Student: The target is a helix-turn-helix transcriptional regulator from the Terrabacteria group.

Target sequence: MESKLFGQCPYVTAQTVVQGKWAILILHDLSKEPVRFNTLLRILPSMTHATLARQLKQLQEYGLIVRKEYPQIPPKVEYSLSELGQEFLPTLDAFHQFGLKYMEYLNNQNPSRPDPAQSESEMQTNLH

Starting minibinder: SEEEEEEEFSEEEYKEIEKEMEEVIPEAMEVARKAAEKGGKDYIYEELAYFYVDKFPIDSKGLEKVADRRIKKLVKKVQ

The predicted pose of the binder on its target:
């Protein structure tokens, strides 16, 4: 059963709709352009078809993304941000900025860790 | 990664869900056949992934691998 605060507390509500393991990364990838399922699968590391479908289904059910099948042969299927999902973009930017700050904090606790710019580059190749 | 995710189900529960996945193979095959009439391999994979996610509590652990193995077999059968 979902938390009683879902739909009652803005923080709990927002947390709930983006708390899926891959939700923020998927929303980020969709912020650039509509993408096909296999494009997301290639970009996101070590994800199976079933796991990606589950993540996408949850985001669709929360109204943050839309799945569009074009009536052509063969079908073209693309995922994109809904109008509501586009309202998340300023929050996504804030997540990114705080992420950079937290990475700097981690680097200060462990000086051998690469600086945030280098870590961000490595994440693009190893983790999305 | 194949390793790391914390499991949500007991071994007995995983085995029972796997058995249920076996029982729906005829239905999954029909989904694959209909998808194959419309599109290619990528489309069939996507449609089957949604079929299994709709019916089973697929998580990021062993069940996703079981489902992915089944989907791969079904795609090969409808080629």
């Amino acid at each position: 059963m979902e938390s009683k605060l879902f739909g009652q507390c803005p923080y709990v509500t927002a947390q709930t709709v983006v708390q899926g393991k891959w939700a923020i990364l998927i929303l980020h990838d969709l912020s650039k352009e509509p993408v096909r399922f296999n494009t997301l699968l290639r970009i996101l590391p070590s994800m199976t078809h079933a796991t990606l479908a589950r993540q996408l289904k949850q985001l669709q059910e929360y109204g943050l993304i839309v799945r569009k099948e074009y009536p052509q042969i063969p079908p073209k299927v693309e995922y994109s941000l809904s109008e509501l999902g586009q309202e998340f973009l300023p929050t996504l930017d804030a997540f990114h900025q705080f992420g950079l700050k937290y990475m700097e904090y981690l680097n200060n606790q462990n000086p051998s860790r690469p600086d945030p710019a280098q870590s961000e580059s490595e994440m693009q190749t190893n983790l999305h | 990664s194949e390793e790391e995710e914390e499991e949500e189900f007991s071994e007995e529960e995983y085995k029972e869900i796997e058995k249920e996945m076996e029982e729906v193979i005829p239905e999954a095959m029909e989904v694959a056949r209909k998808a194959a009439e419309k599109g290619g391999k990528d489309y069939i994979y996507e449609e089957l992934a949604y079929f299994y996610v709709d019916k089973f509590p697929i998580d990021s652990k062993g069940l996703e691998k079981v489902a992915d193995r089944r989907i791969k077999k079904l795609v090969k059968k409808v080629q």

Tutor: All structures and binding outcomes here are computed predictions, not assay results.

Student: What do the binder mutations S1Y and Y45N do?

Tutor: Ser1 has no lasting target contact, while Tyr45 rests against the target's His49. The pair is predicted to diminish binding. Asn45 hydrogen-bonds to the target's Asn38 and His49 and touches Phe37, so its contacts don't explain the decline.

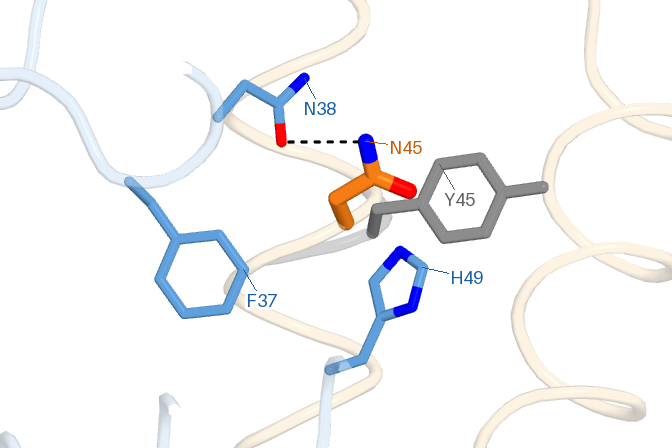
Y45N beside Phe37, Asn38 and His49, with the old side chain gray, the new one orange and target residues blue. Here and below, any dashes link polar atoms that lie close in one sampled model; the text goes by what most predictions agree on, which may be fewer bonds.

Student: What about Y45K, Y50F and K72F on the starting design?

Tutor: Tyr45 touches target His49, and Lys72 has no steady partner. Tyr50 lies against the target's Ala53 and Lys57 and hydrogen-bonds to Gln60 and Tyr79. This mutant outperforms the start in silico and becomes the current lead. Lys45 stays on His49, joined by Phe72, while Phe50 trades hydrogen bonds for added packing with the target's Phe37, Leu56 and Tyr79. That largely nonpolar patch may prefer a ring without a hydroxyl, though no single mutation can be credited.

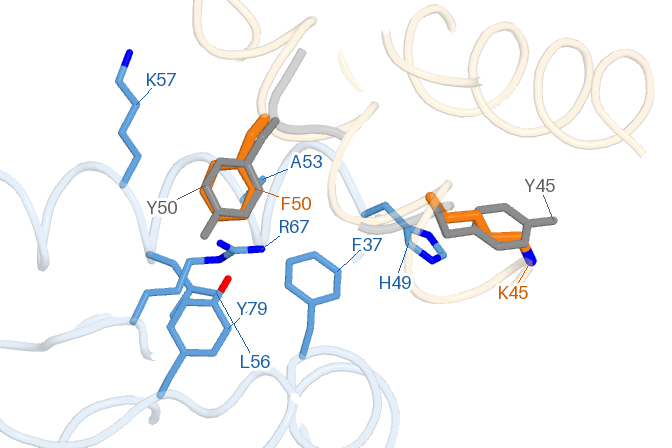
Y50F and Y45K with target residues including Phe37, His49, Leu56 and Tyr79.

Student: And adding S10T and D68E?

Tutor: Ser10 is off the interface. Asp68, in the third helix, touches the target's Thr48 and His49 and hydrogen-bonds to the backbone of His49 and Ala50. The pair is expected to help, and both carry forward. Glu68 bonds to both backbone and side chain of His49, perhaps thanks to its longer reach, although Thr10 could contribute indirectly.

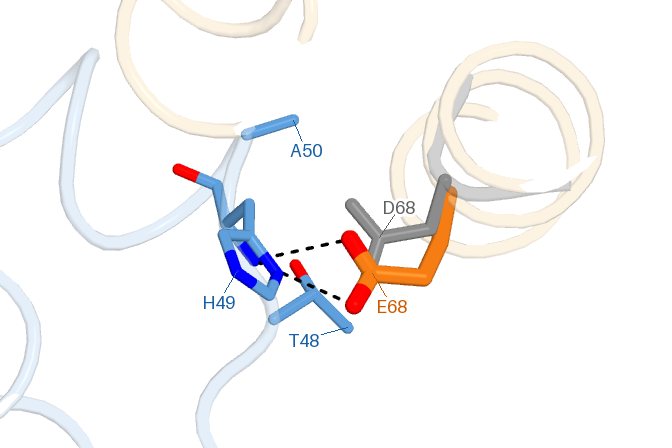
D68E beside target Thr48, His49 and Ala50.

Student: How do G39L and E68A fare?

Tutor: Gly39, in a loop, grazes the target's Pro74 and Pro75, while Glu68 holds His49. The mutant is predicted to bind far more weakly. Leu39 reaches target Val77, Ala68 loses the hydrogen bonds, and the binder shifts, breaking its Tyr43 bond to target Glu69. Either a bulkier loop or the lost polar contacts could be responsible.

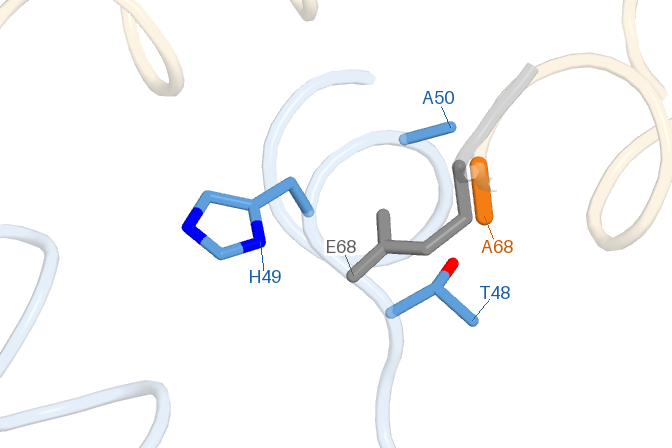
E68A beside target Thr48, His49 and Ala50.

Student: What happens with A49V and I58V?

Tutor: The binder's Ala49 sits against the target's His49, and Ile58 hydrogen-bonds through its backbone to target Arg54. These mutations are expected to hurt badly. Val49 also touches the target's Ala50 and Ala53, while Val58 only brushes Ala50 and Arg54. A branched side chain may crowd the snug site at binder position 49, but its effect isn't isolated.

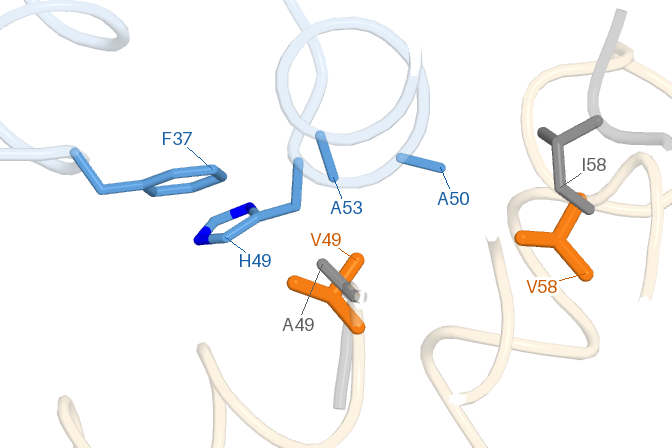
A49V and I58V with target Phe37, His49, Ala50 and Ala53.

Student: And S1D with D54P?

Tutor: Ser1 has no partner, whereas Asp54 forms a salt bridge with target Lys57. The mutant underperforms the current lead by a wide margin in silico. Neither new residue holds the target, and proline probably distorts the second helix as well as removing the charge pair.

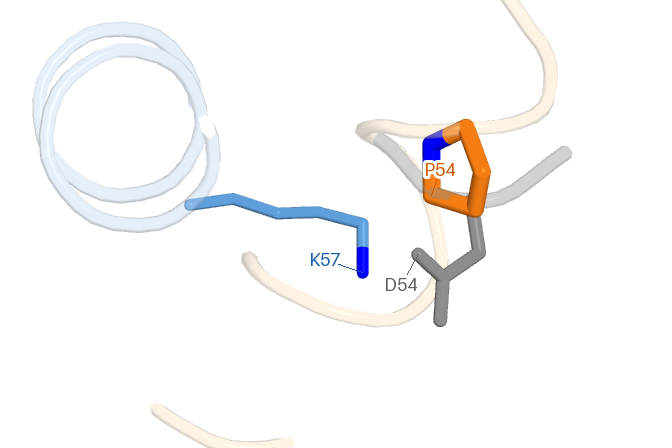
D54P beside target Lys57.

Student: What does K61V do alone?

Tutor: Lys61 is a loop residue without a persistent target contact. Replacing it is predicted to diminish binding sharply, leaving no reliable placement for the binder. The contacts don't explain this; loop shape or charge might matter.

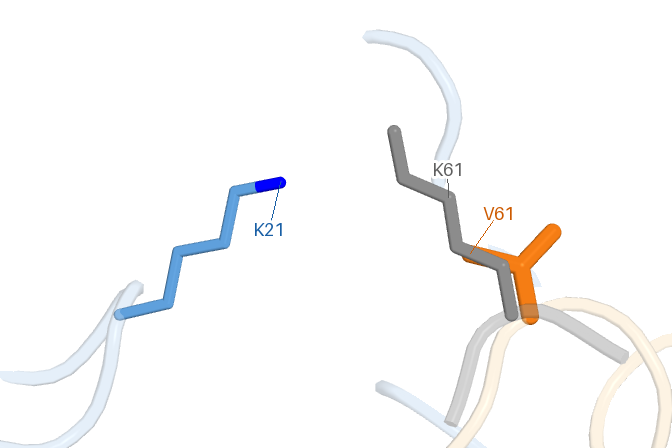
K61V with target Lys21.

Student: How about F72L and K77E?

Tutor: Phe72 leans on target His49, and Lys77 is outside the interface. Together they are expected to hurt greatly. Neither replacement keeps a target contact. Leucine may miss the histidine ring that phenylalanine reaches, though the charge reversal could also be costly.

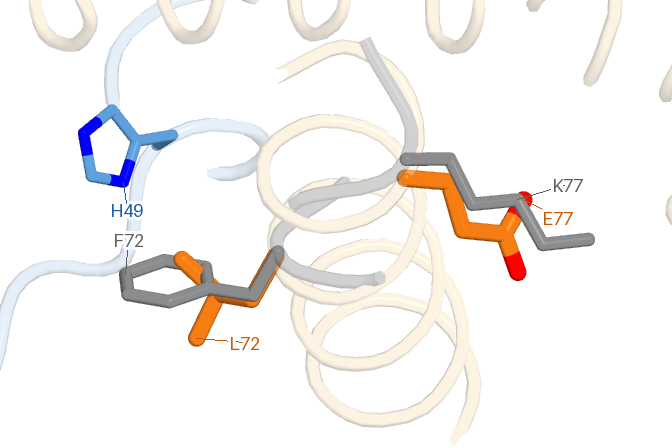
F72L and K77E with target His49.

Student: What about F50V?

Tutor: Phe50 nestles among the target's Phe37, Ala53, Leu56 and Tyr79. This mutant is predicted to bind much more weakly, and no dependable bound arrangement emerges. Valine is probably too short to fill that patch, and it is also less suited to a helix.

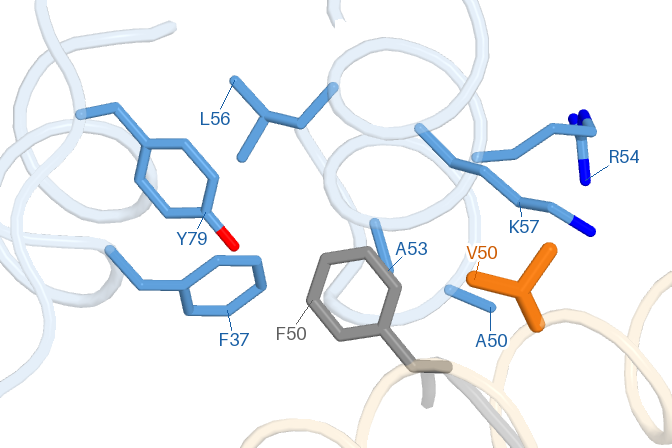
F50V with target residues including Phe37, Ala53, Leu56 and Tyr79.

Student: And E2D, D42E and E64N together?

Tutor: Glu2 has no partner, Asp42 hydrogen-bonds to target Asn38, and Glu64 to target Thr51. The combination underperforms in silico. Both bonds survive and Asn64 adds one to target Arg54, but the binder's Phe50 loses touch with target Leu56. Looser packing there might outweigh the extra bond.

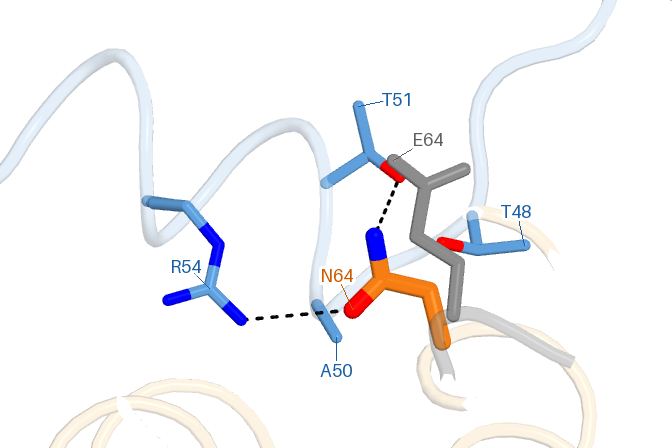
E64N beside target Thr48, Ala50, Thr51 and Arg54.

Student: What comes of E2F, E46D and D54N?

Tutor: Glu2 is off the interface, and Asp54 pairs with target Lys57. Glu46 touches the target's Phe37, forms a salt bridge with Arg67 and hydrogen-bonds to Tyr79. The trio is predicted to diminish binding severely, with no trustworthy complex to inspect. Shortening one acid and neutralizing another plausibly weakens both salt bridges.

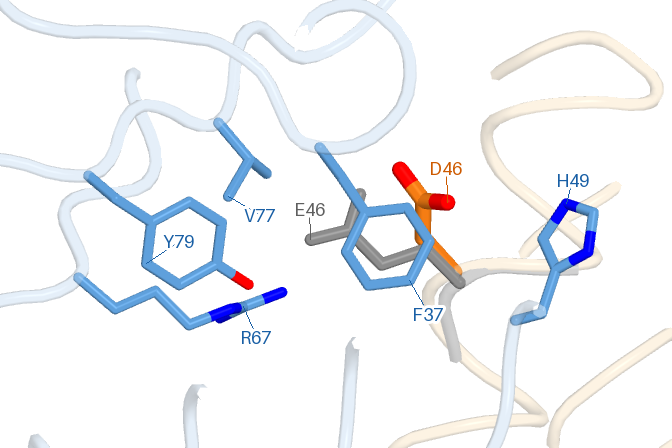
E46D with target residues including Phe37, Arg67 and Tyr79.

Student: And E46D with K38Y?

Tutor: Glu46 has those same partners, while Lys38 pairs with the target's Glu69 and lies against Pro75. This mutant is also predicted to bind far more weakly and cannot be placed reliably. The shared E46D suggests that aspartate falls short of Arg67 and Tyr79, but it never appears alone, and losing Lys38's charge may matter too.

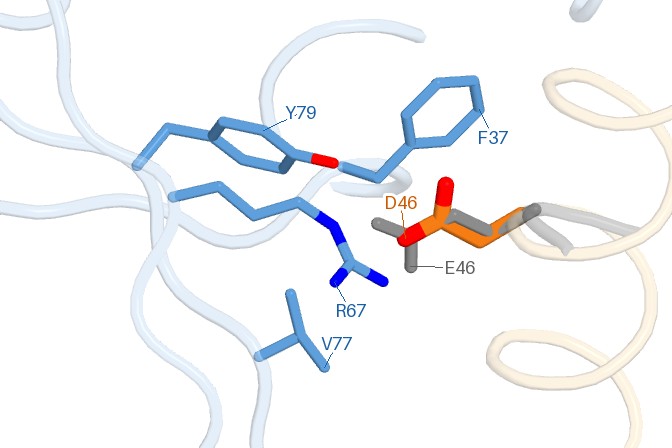
E46D beside target Phe37, Arg67, Val77 and Tyr79.

Student: What do I58E and E68T do?

Tutor: Ile58's backbone bonds to target Arg54, and Glu68 bonds to target His49. Predicted binding is about unchanged, so the current lead stays. Glu58 keeps the backbone bond, which needs no particular side chain. Thr68 lets go of His49, but new backbone bonds from the binder's Phe56 and Pro57 to Arg54 may compensate.

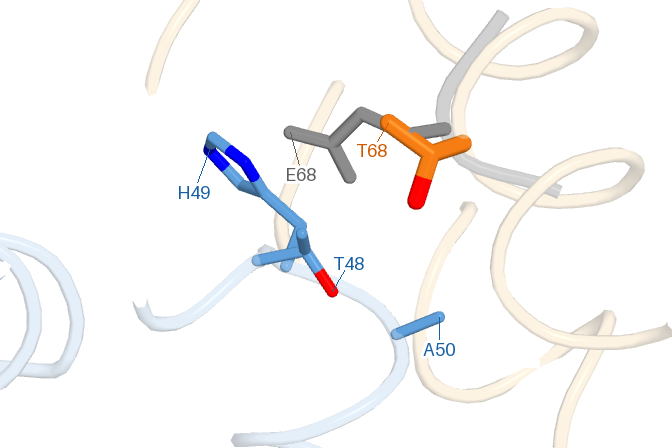
E68T beside target Thr48, His49 and Ala50.

Student: How does K45L fare?

Tutor: Lys45 rests on target His49. The mutation is predicted to boost binding and joins the current lead. Leu45 touches the same residue, so no new partner explains the gain; a compact nonpolar side chain may simply sit well against the ring.

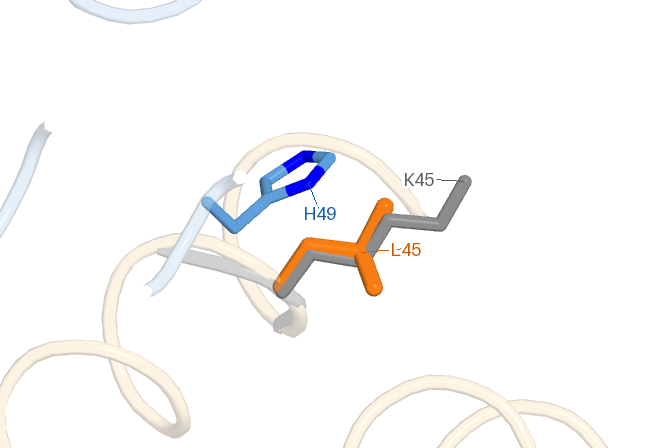
K45L beside target His49.

Student: What about D42H and E68I?

Tutor: Asp42 now only skims target Asn38, while Glu68 hydrogen-bonds to the target's His49 and Ala50. The mutant underperforms heavily in silico. His42 meets Asn38 and Ile68 meets the target's Thr48 and Ala50, but isoleucine's side chain cannot hydrogen-bond, and the binder's Phe72 leaves His49. A loosened grip around that histidine is a likely contributor.

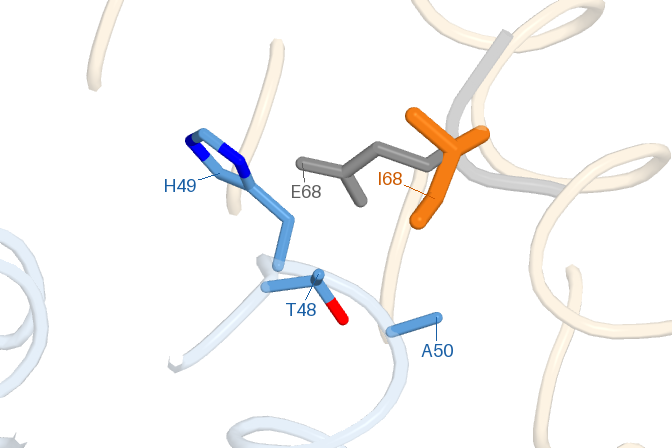
E68I beside target Thr48, His49 and Ala50.

Student: And I17A with L45K?

Tutor: Ile17, in the first helix, has no steady target contact, and Leu45 touches target His49. This mutant is predicted to bind more tightly and becomes the current lead. Lys45 keeps that contact, and the binder's Glu64 moves from target Thr51 to Thr48. Since leucine beats lysine when changed alone, Ala17 may help indirectly, perhaps by adjusting how the helices pack.

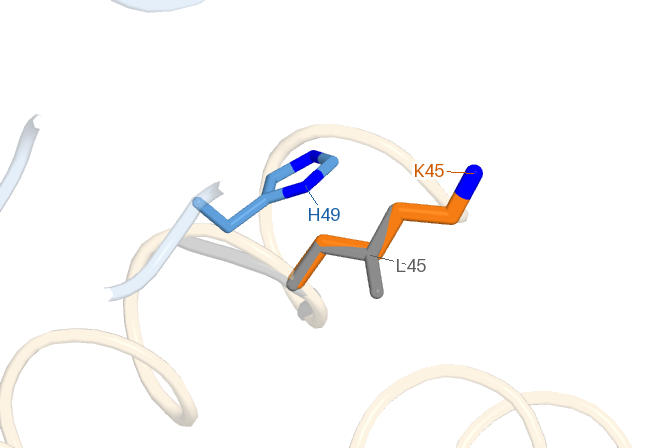
L45K beside target His49.

Student: What happens with E2D and E64A?

Tutor: Glu2 has no partner, and Glu64 lies against target Thr48. Binding is expected to stay about the same, so neither mutation is kept. Ala64 only grazes the target's Thr48 and Thr51, suggesting that the glutamate contributes little here.

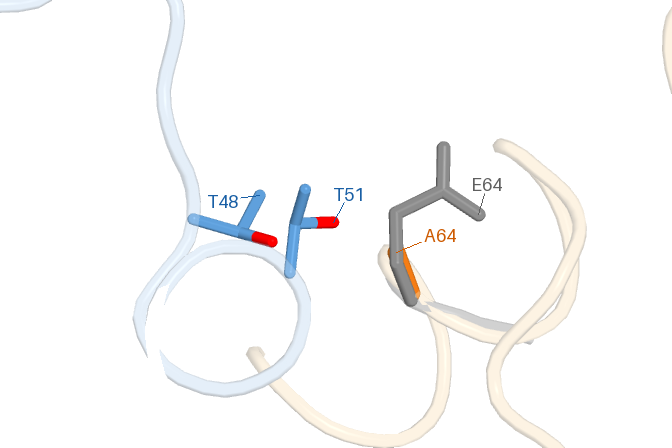
E64A beside target Thr48 and Thr51.

Student: Which design is best overall?

Tutor: The one carrying S10T, I17A, Y45K, Y50F, D68E and K72F. It is predicted to bind far more tightly than the start, with a confidently modelled interface.

Final sequence: SEEEEEEEFTEEEYKEAEKEMEEVIPEAMEVARKAAEKGGKDYIKEELAFFYVDKFPIDSKGLEKVAERRIFKLVKKVQ

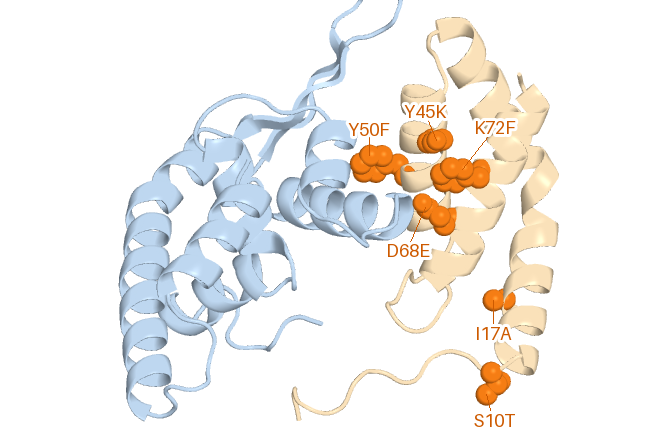
The final complex, with the target pale blue, the binder pale orange and side chains that differ from the start as orange spheres.

Student: So what does this target want from a binder?

Tutor: The predictions favor an interface built on the binder's second helix. Phe50 supplies an aromatic ring for the target's Phe37 and Ala53, flanked by the binder's small Ala49 and nonpolar Val53. Complementary charges surround it: binder Glu46 and Glu47 meet target Arg67, binder Asp54 meets target Lys57, and binder Lys38 meets target Glu69, which also takes a hydrogen bond from binder Tyr43.

Around the target's His49, they favor leucine or lysine at binder position 45, phenylalanine at 72 and glutamate at 68, although threonine there is tolerated alongside I58E. They disfavor valine at 50 or 61 and, on evidence from combined mutations only, a shorter acid at 46, proline at 54, added bulk at 39 or 49, and nonpolar residues at 68.